A lysine on one of the target's helices stands out at this binding site: in the starting model, two aspartates and a threonine from the antibody converge on it, with aromatic rings packed alongside. The target is a type I restriction modification DNA specificity domain-containing protein from Alistipes, possibly just one domain of it, and the binder is an antibody Fv.

Target sequence: MTKKGDILLERSGGTKDNPVGRVAYFNENDAYVANNFTQTLRSIGDIESYYLFHFLFYYYKMNKMKIRSMGNQTTGIQNLNMDDYMQIAIPVPPREHQELFISIAKQAEKSKSELRQAIEKIDRVMKSLMQ

Starting design: VH: EVQLVQSGAEVKKPGESLRISCKGSGYTFTSYYIEWVRQMPGKGLEWMGDIYPDDSDTTYSPSFQGHVTISADKSISTAYLQWSSLKASDTAMYYCARVYKPPSSILDYWGQGTLVTVSS VL: DIVMTQTPLSLPVTPGEPASISCKSSQSVLLLANGRYNMTWYLQKPGQSPQLLIYWDSKRFSGVPDRFSGSGSGTDFTLKISRVEAEDVGVYYCQNAVFFQVTFGQGTKLEIK

Backbone model:
Amino acid sequence: MTKKGDILLERSGGTKDNPVGRVAYFNENDAYVANNFTQTLRSIGDIESYYLFHFLFYYYKMNKMKIRSMGNQTTGIQNLNMDDYMQIAIPVPPREHQELFISIAKQAEKSKSELRQAIEKIDRVMKSLMQ
Amino acid sequence: EVQLVQSGAEVKKPGESLRISCKGSGYTFTSYYIEWVRQMPGKGLEWMGDIYPDDSDTTYSPSFQGHVTISADKSISTAYLQWSSLKASDTAMYYCARVYKPPSSILDYWGQGTLVTVSS
Amino acid sequence: DIVMTQTPLSLPVTPGEPASISCKSSQSVLLLANGRYNMTWYLQKPGQSPQLLIYWDSKRFSGVPDRFSGSGSGTDFTLKISRVEAEDVGVYYCQNAVFFQVTFGQGTKLEIK
Repeated sequence: MTKKGDILLERSGGTKDNPVGRVAYFNENDAYVANNFTQTLRSIGDIESYYLFHFLFYYYKMNKMKIRSMGNQTTGIQNLNMDDYMQIAIPVPPREHQELFISIAKQAEKSKSELRQAIEKIDRVMKSLMQ
Repeated sequence: EVQLVQSGAEVKKPGESLRISCKGSGYTFTSYYIEWVRQMPGKGLEWMGDIYPDDSDTTYSPSFQGHVTISADKSISTAYLQWSSLKASDTAMYYCARVYKPPSSILDYWGQGTLVTVSS
Repeated sequence: DIVMTQTPLSLPVTPGEPASISCKSSQSVLLLANGRYNMTWYLQKPGQSPQLLIYWDSKRFSGVPDRFSGSGSGTDFTLKISRVEAEDVGVYYCQNAVFFQVTFGQGTKLEIK
């Protein structure tokens, strides 16, 4: 059973361009049950759940090659080595700095989404013109 | 037995190029990062950067970015550290070491070191 | 960047006596898995390459005698030798890393007096 503040980690799957190890944040208690392709992570110590989520999300985005080195592929499916992944070093700054990181990370994701939406609109226009 | 064997000592003049090597044996070379560490005479250890030989993913310390090149030839289980133009300040002992597990940067096995002397 | 500060820089010890080396980091760094700190200790004996002693703040590497122990939390860490032997002389380095950037302390030279 997942709880609010849990982080869902992709353990199996992935693609060539998106290695296994993507994360999602749960905002609702008991909303989902983890399956064989995912792992639930819960924050410990003085680490805020949103901070941990955004840190791991940023870590994945910036270090895809390093994440790929933590996995192996057998029949076309990537499997994350959890022993390696769980050794990721997490900086633990004071709470106010954790909150600052969260706000910056959320703002960066919003900017990416807006750019992605603009690219999609351009692509539709180009396809229309080529008919 | 895991071993990292480095190339022999070098005596060079400023402006010359140099490539030193680190050959791994006794383990799956492509499964572990190799790091390079500098030790200037009478000084401590300085991390220079690393490489994952399987895909040549390379990370440099900001202090060494642009000053050295780290590379690997996985077909012969060898990592390299290279200068295009040596300076007298490059005189040091250079170690390669294997990373136990990424991303921890724990250096479990070290080469014997390569002494590089750069003098006029 | 993490700054690692070791004290003392020089440590003369009588054989058979205990020794203690401090390492402070500018940033607290935890491992995701187990709440251990990302603190590693090495020994460089005279004329030799460094060798791994302690990792994950307190775990001894294979073959390291149990007279060596690591402890600490947050930003403050200690390497202890319960009874110093002649073969323990050398320079001890602490190390931390985050985002694949590695930092060593300045080193502590342990000598027999």

Every structure here is computed, and every effect comes from rating a modelled interface, not from measurement. Numbering runs sequentially along each chain. Antibody residues are marked heavy-chain or light-chain, and the rest belong to the target.

## Step 1: Light-chain CDR-L1

What is the expected effect of light-chain Ala33 to Lys on binding?

Prediction: Enhanced binding.

Both residues pack against the target's Met86 and share a backbone hydrogen bond with it. Lysine's longer side chain may cover the methionine better, but the unchanged contacts leave the gain unexplained. This becomes the working design.

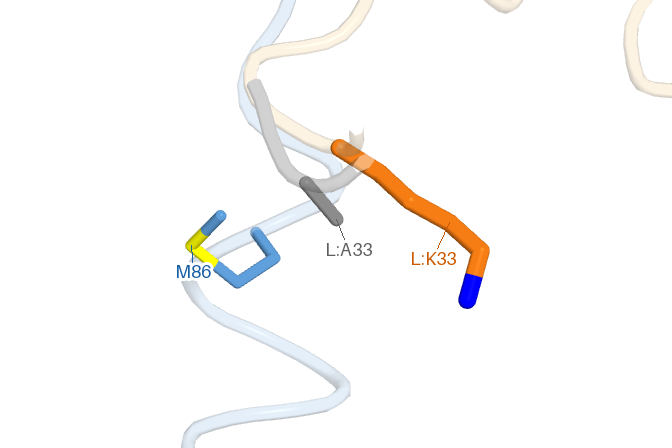
Light-chain Ala33 to Lys beside Met86, with the old side chain gray, the new one orange and target residues blue. Dashes in these pictures mark polar contacts in a single prediction; a bond that most other predictions lack is treated as absent in the text.

## Step 2: CDR-L1 and CDR-L3

Do light-chain Val29 to Ile, Leu30 to Phe and Phe100 to Gly make the binder stickier?

Prediction: No, far less sticky.

The model finds no reliable binding pose. In the working design, light-chain Val29 rests on the target's Ala89, and light-chain Leu30 touches Ile47 and Val92 while bonding to the backbone of Ile90. Light-chain Phe100 meets Tyr59, Asn63 and Lys66. Crowding in one loop or a lost ring in the other could be responsible. All three mutations are dropped.

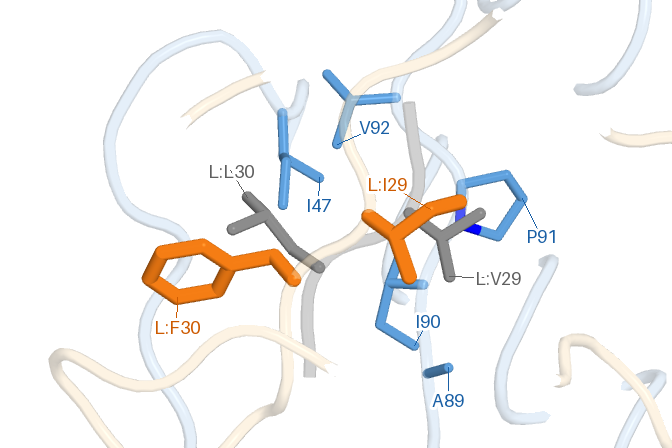
Light-chain Leu30 to Phe and Val29 to Ile, with the target's Ile47, Ala89, Ile90 and Val92.

## Step 3: Both CDR3 loops

Is binding lower or higher after heavy-chain Lys101 to Arg, with light-chain Phe99 to Leu and Phe100 to Arg?

Prediction: Higher.

Heavy-chain Arg101 forms a salt bridge with the target's Asp84, where the working design's lysine only packs on Gln87. Arginine's broad charged tip suits a carboxylate. Light-chain Leu99 keeps Phe55 and adds Tyr58, and light-chain Leu32 gains Ile90. Light-chain Arg100 retains only Asn63 as a packing partner and puts a positive charge near Lys66, so not every mutation necessarily helps. All three carry forward.

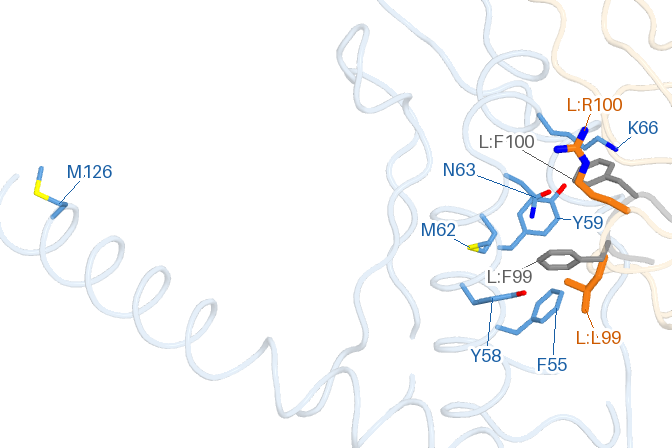
Light-chain Phe99 to Leu and Phe100 to Arg, with the target's Phe55, Tyr58, Tyr59, Asn63 and Lys66.

## Step 4: CDR-H2 and CDR-L3

If we mutate heavy-chain Tyr52 to Ile and Asp57 to Gly, plus light-chain Leu99 to Ile, do we lose affinity?

Prediction: Yes, affinity falls.

The smaller heavy-chain residues only graze their former target partners, Ser69 and Met65. Light-chain Ile99 shifts from Phe55 and Tyr58 to Tyr59 and Asn63, and light-chain Val98 loses Ala89. Heavy-chain Asp50 gains a salt bridge to Lys66 and the nearby charge clash disappears, but the lost packing seems to outweigh both. The working design stands.

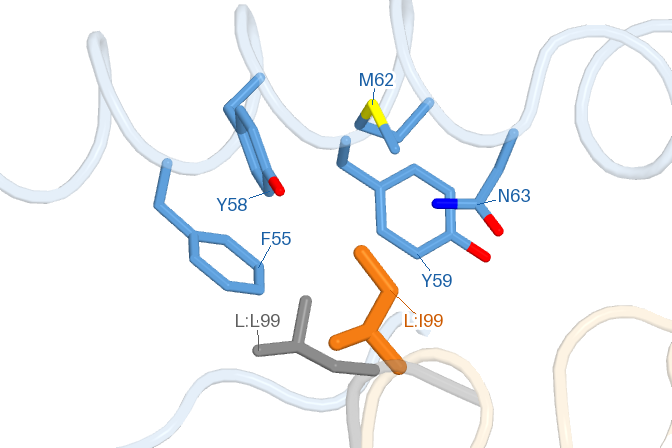
Light-chain Leu99 to Ile among the target's Phe55, Tyr58, Tyr59 and Asn63.

## Step 5: CDR-H2, CDR-H3 and CDR-L1

Does a variant with heavy-chain Asp57 to Ser and Tyr100 to Asn, plus light-chain Asn38 to Pro, at least match the working design?

Prediction: Yes, and it surpasses it.

The mutated positions keep their target partners: heavy-chain Ser57 packs on Met65, heavy-chain Asn100 brushes Gln87, and light-chain Pro38 sits on Ala89. Elsewhere, heavy-chain Tyr33 gains packing and a hydrogen bond with Ser69, and heavy-chain Asp50 pairs with Lys66. Light-chain Gln27 loses Pro91 and light-chain Leu99 loses Tyr58. The benefit may come from the heavy chain settling better, though no single mutation can be credited. All three join the working design.

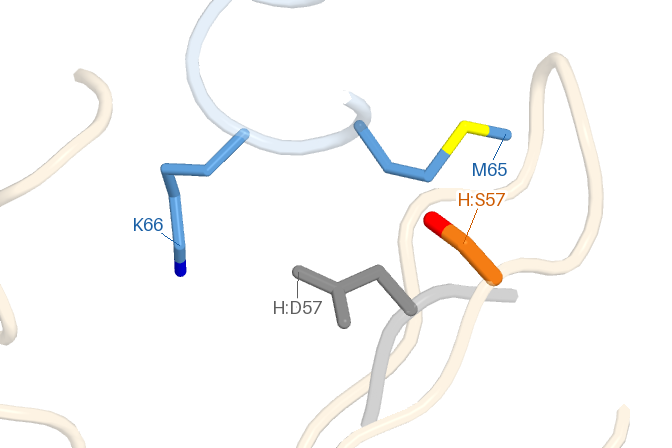
Heavy-chain Asp57 to Ser beside the target's Met65 and Lys66.

## Step 6: CDR-H1, CDR-H3 and CDR-L1

Is binding better after heavy-chain Tyr33 to Asn and Arg101 to Tyr, with light-chain Leu30 to Met?

Prediction: No, it is much worse.

Heavy-chain Asn33 loses the tyrosine's packing on the target's Lys66 and its hydrogen bond to Ser69. Heavy-chain Tyr101 touches Asp84 and Gln87 but has no charge for a salt bridge. Light-chain Met30 keeps its backbone bond and trades Ile47 for Val92. New hydrogen bonds from heavy-chain Ser104 and Ser105 apparently cannot compensate, and the variant is discarded.

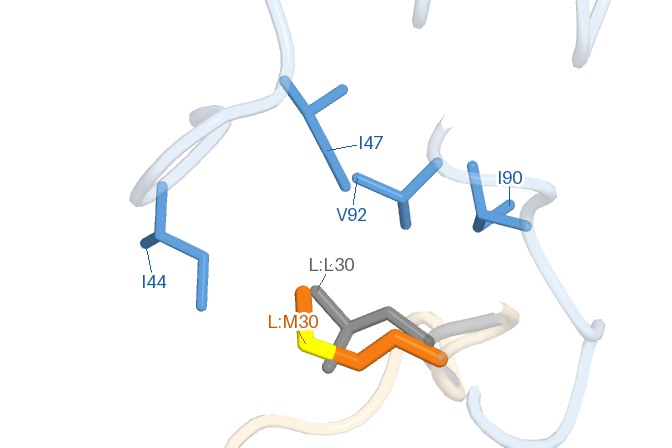
Light-chain Leu30 to Met, with the target's Ile47, Ile90 and Val92.

## Step 7: CDR-H1, CDR-H2 and CDR-L1

What should we expect from heavy-chain Tyr33 to Asp and Tyr52 to Arg, with light-chain Leu32 to Phe?

Prediction: Greatly diminished binding.

No dependable pose emerges. Two rings that pack on the target's Ser69 become charged side chains. Meanwhile, a bulkier residue must fit where light-chain Leu32 nestles among Leu52, Leu56, Tyr85, Met86 and Ile90. This step cannot separate those effects, and nothing is kept.

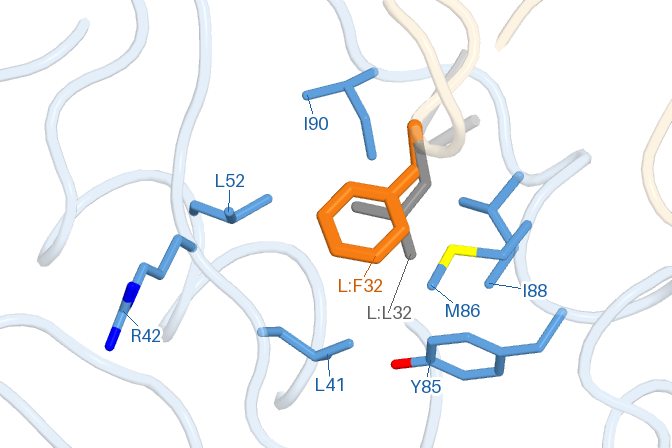
Light-chain Leu32 to Phe among the target's Leu52, Tyr85, Met86 and Ile90.

## Step 8: CDR-H2, CDR-H3 and CDR-L1

Do heavy-chain Tyr52 to Lys and Asn100 to Asp, with light-chain Leu31 to Val, make the binder stickier?

Prediction: No, much less sticky.

Again the complex cannot be placed with confidence. Heavy-chain position 52 loses its ring against the target's Ser69, and heavy-chain position 100 gains a charge near Gln87. Light-chain Leu31 lies across Gln87 and Ala89, a span that valine may be too short to cover. The working design stays.

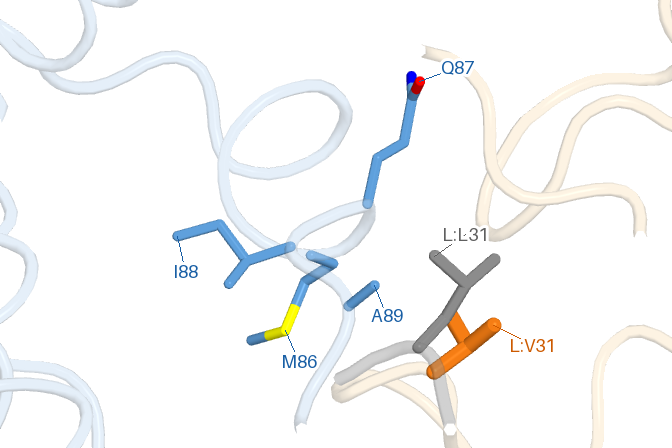
Light-chain Leu31 to Val beside the target's Gln87 and Ala89.

## Step 9: CDR-L1 and CDR-L3

Is binding lower or higher after light-chain Lys33 to Met, Asn34 to Val and Gln101 to Tyr?

Prediction: Lower.

Light-chain Met33 holds the same contacts with the target's Met86, light-chain Val34 still touches Ile44, and light-chain position 101 has no consistent partner either way. The visible losses are remote: heavy-chain Tyr33 leaves Ser69 and heavy-chain Pro103 leaves Lys66. A shift in pose is possible, but the local contacts offer no explanation. These mutations are dropped.

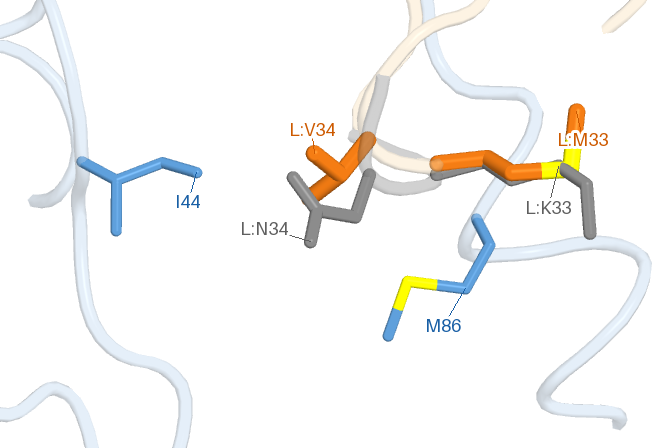
Light-chain Lys33 to Met and Asn34 to Val, with the target's Met86 and Ile44.

## Step 10: CDR-H1, CDR-H3 and CDR-L1

If we mutate heavy-chain Tyr33 to Val and Pro103 to Gly, plus light-chain Leu32 to Asn, do we lose affinity?

Prediction: Yes, it falls steeply.

The model cannot settle on a pose. Heavy-chain Pro103 normally packs against the target's Lys66, Met70, Asp84, Gln87 and Ile88, and glycine offers neither its surface nor its rigidity. Valine cannot make the tyrosine's hydrogen bond to Ser69, and asparagine brings a polar amide to a hydrophobic pocket. Any of these could hurt, and none is kept.

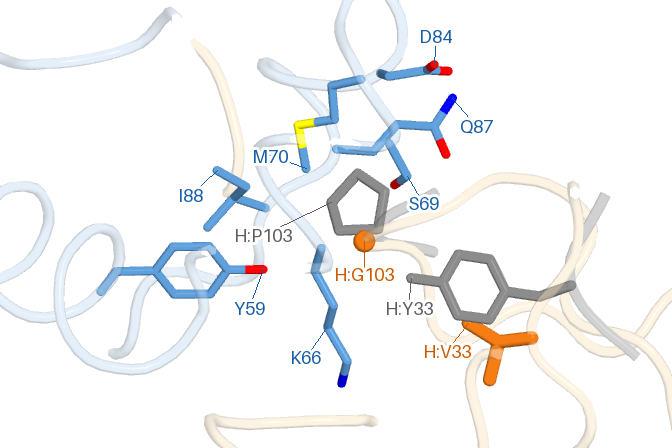
Heavy-chain Pro103 to Gly and Tyr33 to Val, with the target's Lys66, Ser69, Met70, Asp84, Gln87 and Ile88.

## Step 11: Light-chain CDR-L3

Is light-chain Val98 to Leu at least as good as the working design?

Prediction: No, it falls short.

Leucine keeps the target's Ala89 and Pro91 but loses Met130. The heavy-chain contacts of Tyr33 with Ser69 and Pro103 with Lys66 also vanish. The longer side chain may nudge the whole antibody out of position, so valine stays.

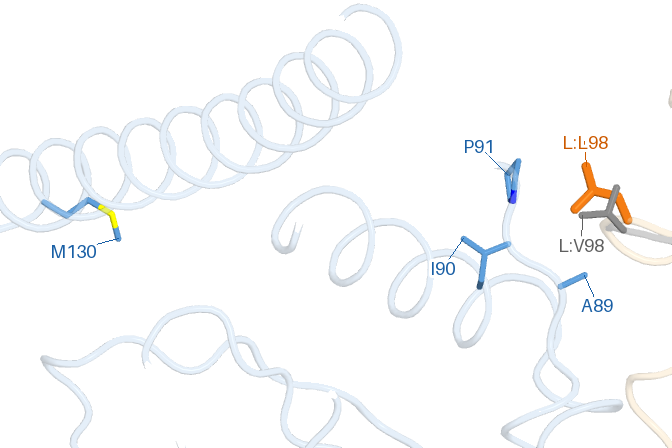
Light-chain Val98 to Leu, with the target's Ala89, Pro91 and Met130.

## Step 12: Light-chain CDR-L1

Is binding better after light-chain Leu31 to Pro, or not?

Prediction: It is far worse.

This mutation alone leaves no credible pose. Besides packing on the target's Gln87 and Ala89, light-chain Leu31 sits between two residues that hydrogen bond to the target's backbone. Proline, like the valine in step 8, is shorter and more restrictive of backbone shape, which could disturb that pairing. Leucine stays.

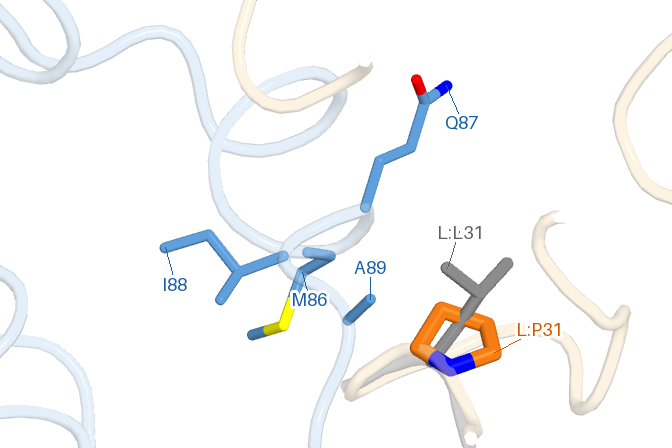
Light-chain Leu31 to Pro beside the target's Gln87 and Ala89.

## Step 13: CDR-H3 and CDR-L1

What is the expected effect of heavy-chain Arg101 to Thr and Pro102 to Arg, with light-chain Gly35 to Ser?

Prediction: Sharply diminished binding.

Heavy-chain Thr101 gives up the salt bridge to the target's Asp84. Heavy-chain Arg102 bridges to both Asp83 and Asp84, but the proline's packing on Ser69 and Met70 is gone. Heavy-chain Tyr33 also loses Ser69, and heavy-chain Asp50 loses Lys66. Light-chain position 35 makes no lasting contact in either form. New charge pairs seem a poor trade for the original fit, and the variant is set aside.

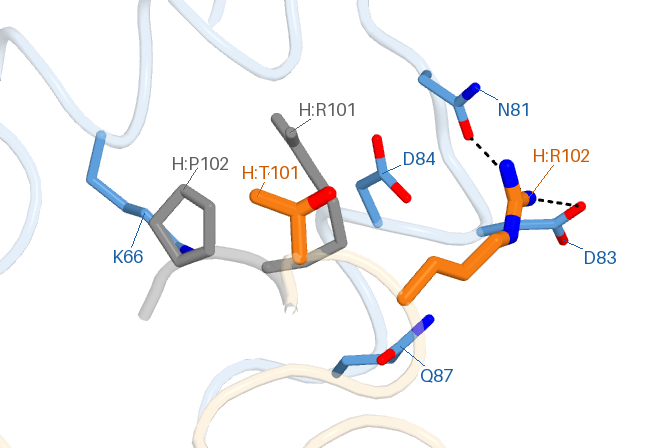
Heavy-chain Pro102 to Arg and Arg101 to Thr near the target's Asp83, Asp84 and Gln87, with the old binder overlaid on the new pose.

## Step 14: Heavy-chain CDR-H3

Does heavy-chain Pro103 to Lys make the binder stickier?

Prediction: No, far less sticky.

Lysine only skims the target's Asp84 and Gln87, abandoning Lys66, Met70 and Ile88. Its heavy-chain neighbours suffer too: Pro102 loses Ser69 and Arg101 stops packing on Asp84. Together with the glycine variant, this suggests that proline's compact ring both fills the site and shapes the loop. Proline stays.

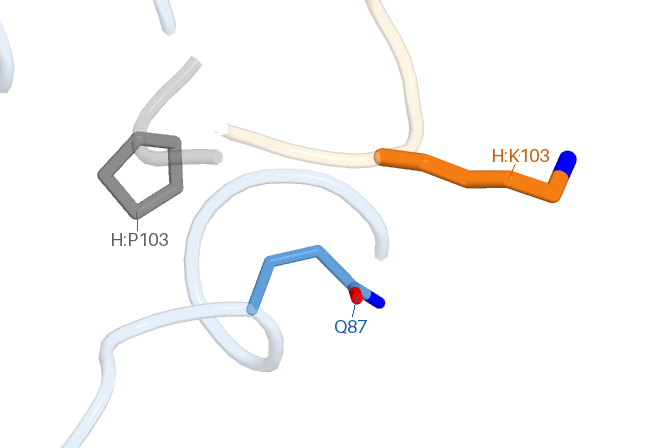
Heavy-chain Pro103 to Lys near the target's Gln87, with the old binder overlaid on the new pose.

## Step 15: CDR-L1 and CDR-L3

Is binding lower or higher after light-chain Ser28 to Gly, Leu32 to Phe and Leu99 to Met?

Prediction: Lower.

Light-chain Gly28 keeps the backbone bond to the target's Val92. Light-chain Phe32 stays in the pocket with its backbone bonds intact, trading Leu56 for Leu41, so this ring alone probably does not explain step 7's lost pose. Light-chain Met99 keeps Phe55 but swaps Met126 and Met130 for Tyr58 and Tyr59, and light-chain Asn34 loses Ile44. The fit may be poorer at either hydrophobic site. Nothing carries forward.

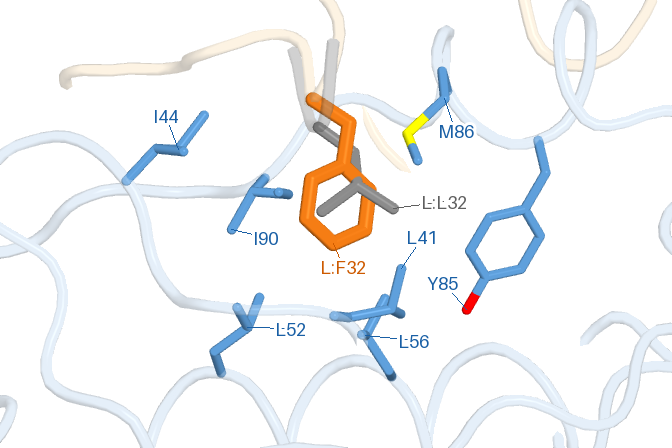
Light-chain Leu32 to Phe among the target's Leu41, Leu52, Leu56, Tyr85, Met86 and Ile90.

## Step 16: CDR-H3, CDR-L1 and CDR-L2

If we mutate heavy-chain Ile106 to Leu, plus light-chain Ser28 to Trp and Trp56 to Leu, do we lose affinity?

Prediction: Yes, a great deal.

Light-chain Trp56 packs on the target's Gln87 and hydrogen bonds to it, and leucine does neither. Heavy-chain Leu106 loses a faint contact with the same glutamine, and heavy-chain Tyr33 leaves Ser69. Light-chain Trp28 adds packing on Val92, apparently too little to make up the difference. The working design is unchanged.

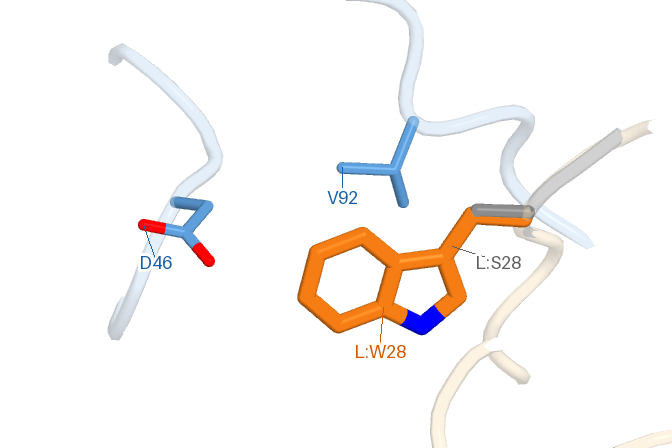
Light-chain Ser28 to Trp, with the target's Asp46 and Val92.

## What this target wants

The best design is the one from step 5. It carries heavy-chain Asp57 to Ser, Tyr100 to Asn and Lys101 to Arg, with light-chain Ala33 to Lys, Asn38 to Pro, Phe99 to Leu and Phe100 to Arg. It is predicted to bind far better than the start, with moderate confidence in the modelled interface.

Final design: VH: EVQLVQSGAEVKKPGESLRISCKGSGYTFTSYYIEWVRQMPGKGLEWMGDIYPDDSSTTYSPSFQGHVTISADKSISTAYLQWSSLKASDTAMYYCARVNRPPSSILDYWGQGTLVTVSS VL: DIVMTQTPLSLPVTPGEPASISCKSSQSVLLLKNGRYPMTWYLQKPGQSPQLLIYWDSKRFSGVPDRFSGSGSGTDFTLKISRVEAEDVGVYYCQNAVLRQVTFGQGTKLEIK

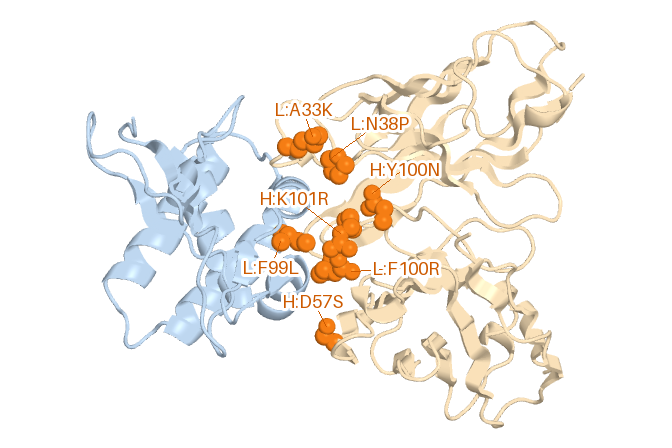
The final complex, with the target pale blue, the binder pale orange and side chains that differ from the start as orange spheres.

On the light chain, the predictions favor a CDR-L1 that pairs its backbone with the target's Met86, Ile88, Ile90 and Val92. They favor leucines at light-chain positions 30 to 32, the last filling the hydrophobic pocket by Leu52 and Tyr85, and lysine over alanine at position 33. Light-chain Trp56 supplies a ring and a hydrogen bond for Gln87, while light-chain Val98 and Leu99 give modestly sized hydrophobic cover around Pro91, Phe55 and Met130.

On the heavy chain, they favor tyrosines at 33 and 52 against the target's Ser69, an acid at 50 for Lys66, arginine at 101 for Asp84, and prolines at 102 and 103 against Met70. Many of these preferences rest on grouped mutations. The clearest predicted warnings come from single ones: avoid proline at light-chain 31, lysine at heavy-chain 103 and leucine at light-chain 98. More broadly, the predictions discourage giving up close packing to gain a salt bridge.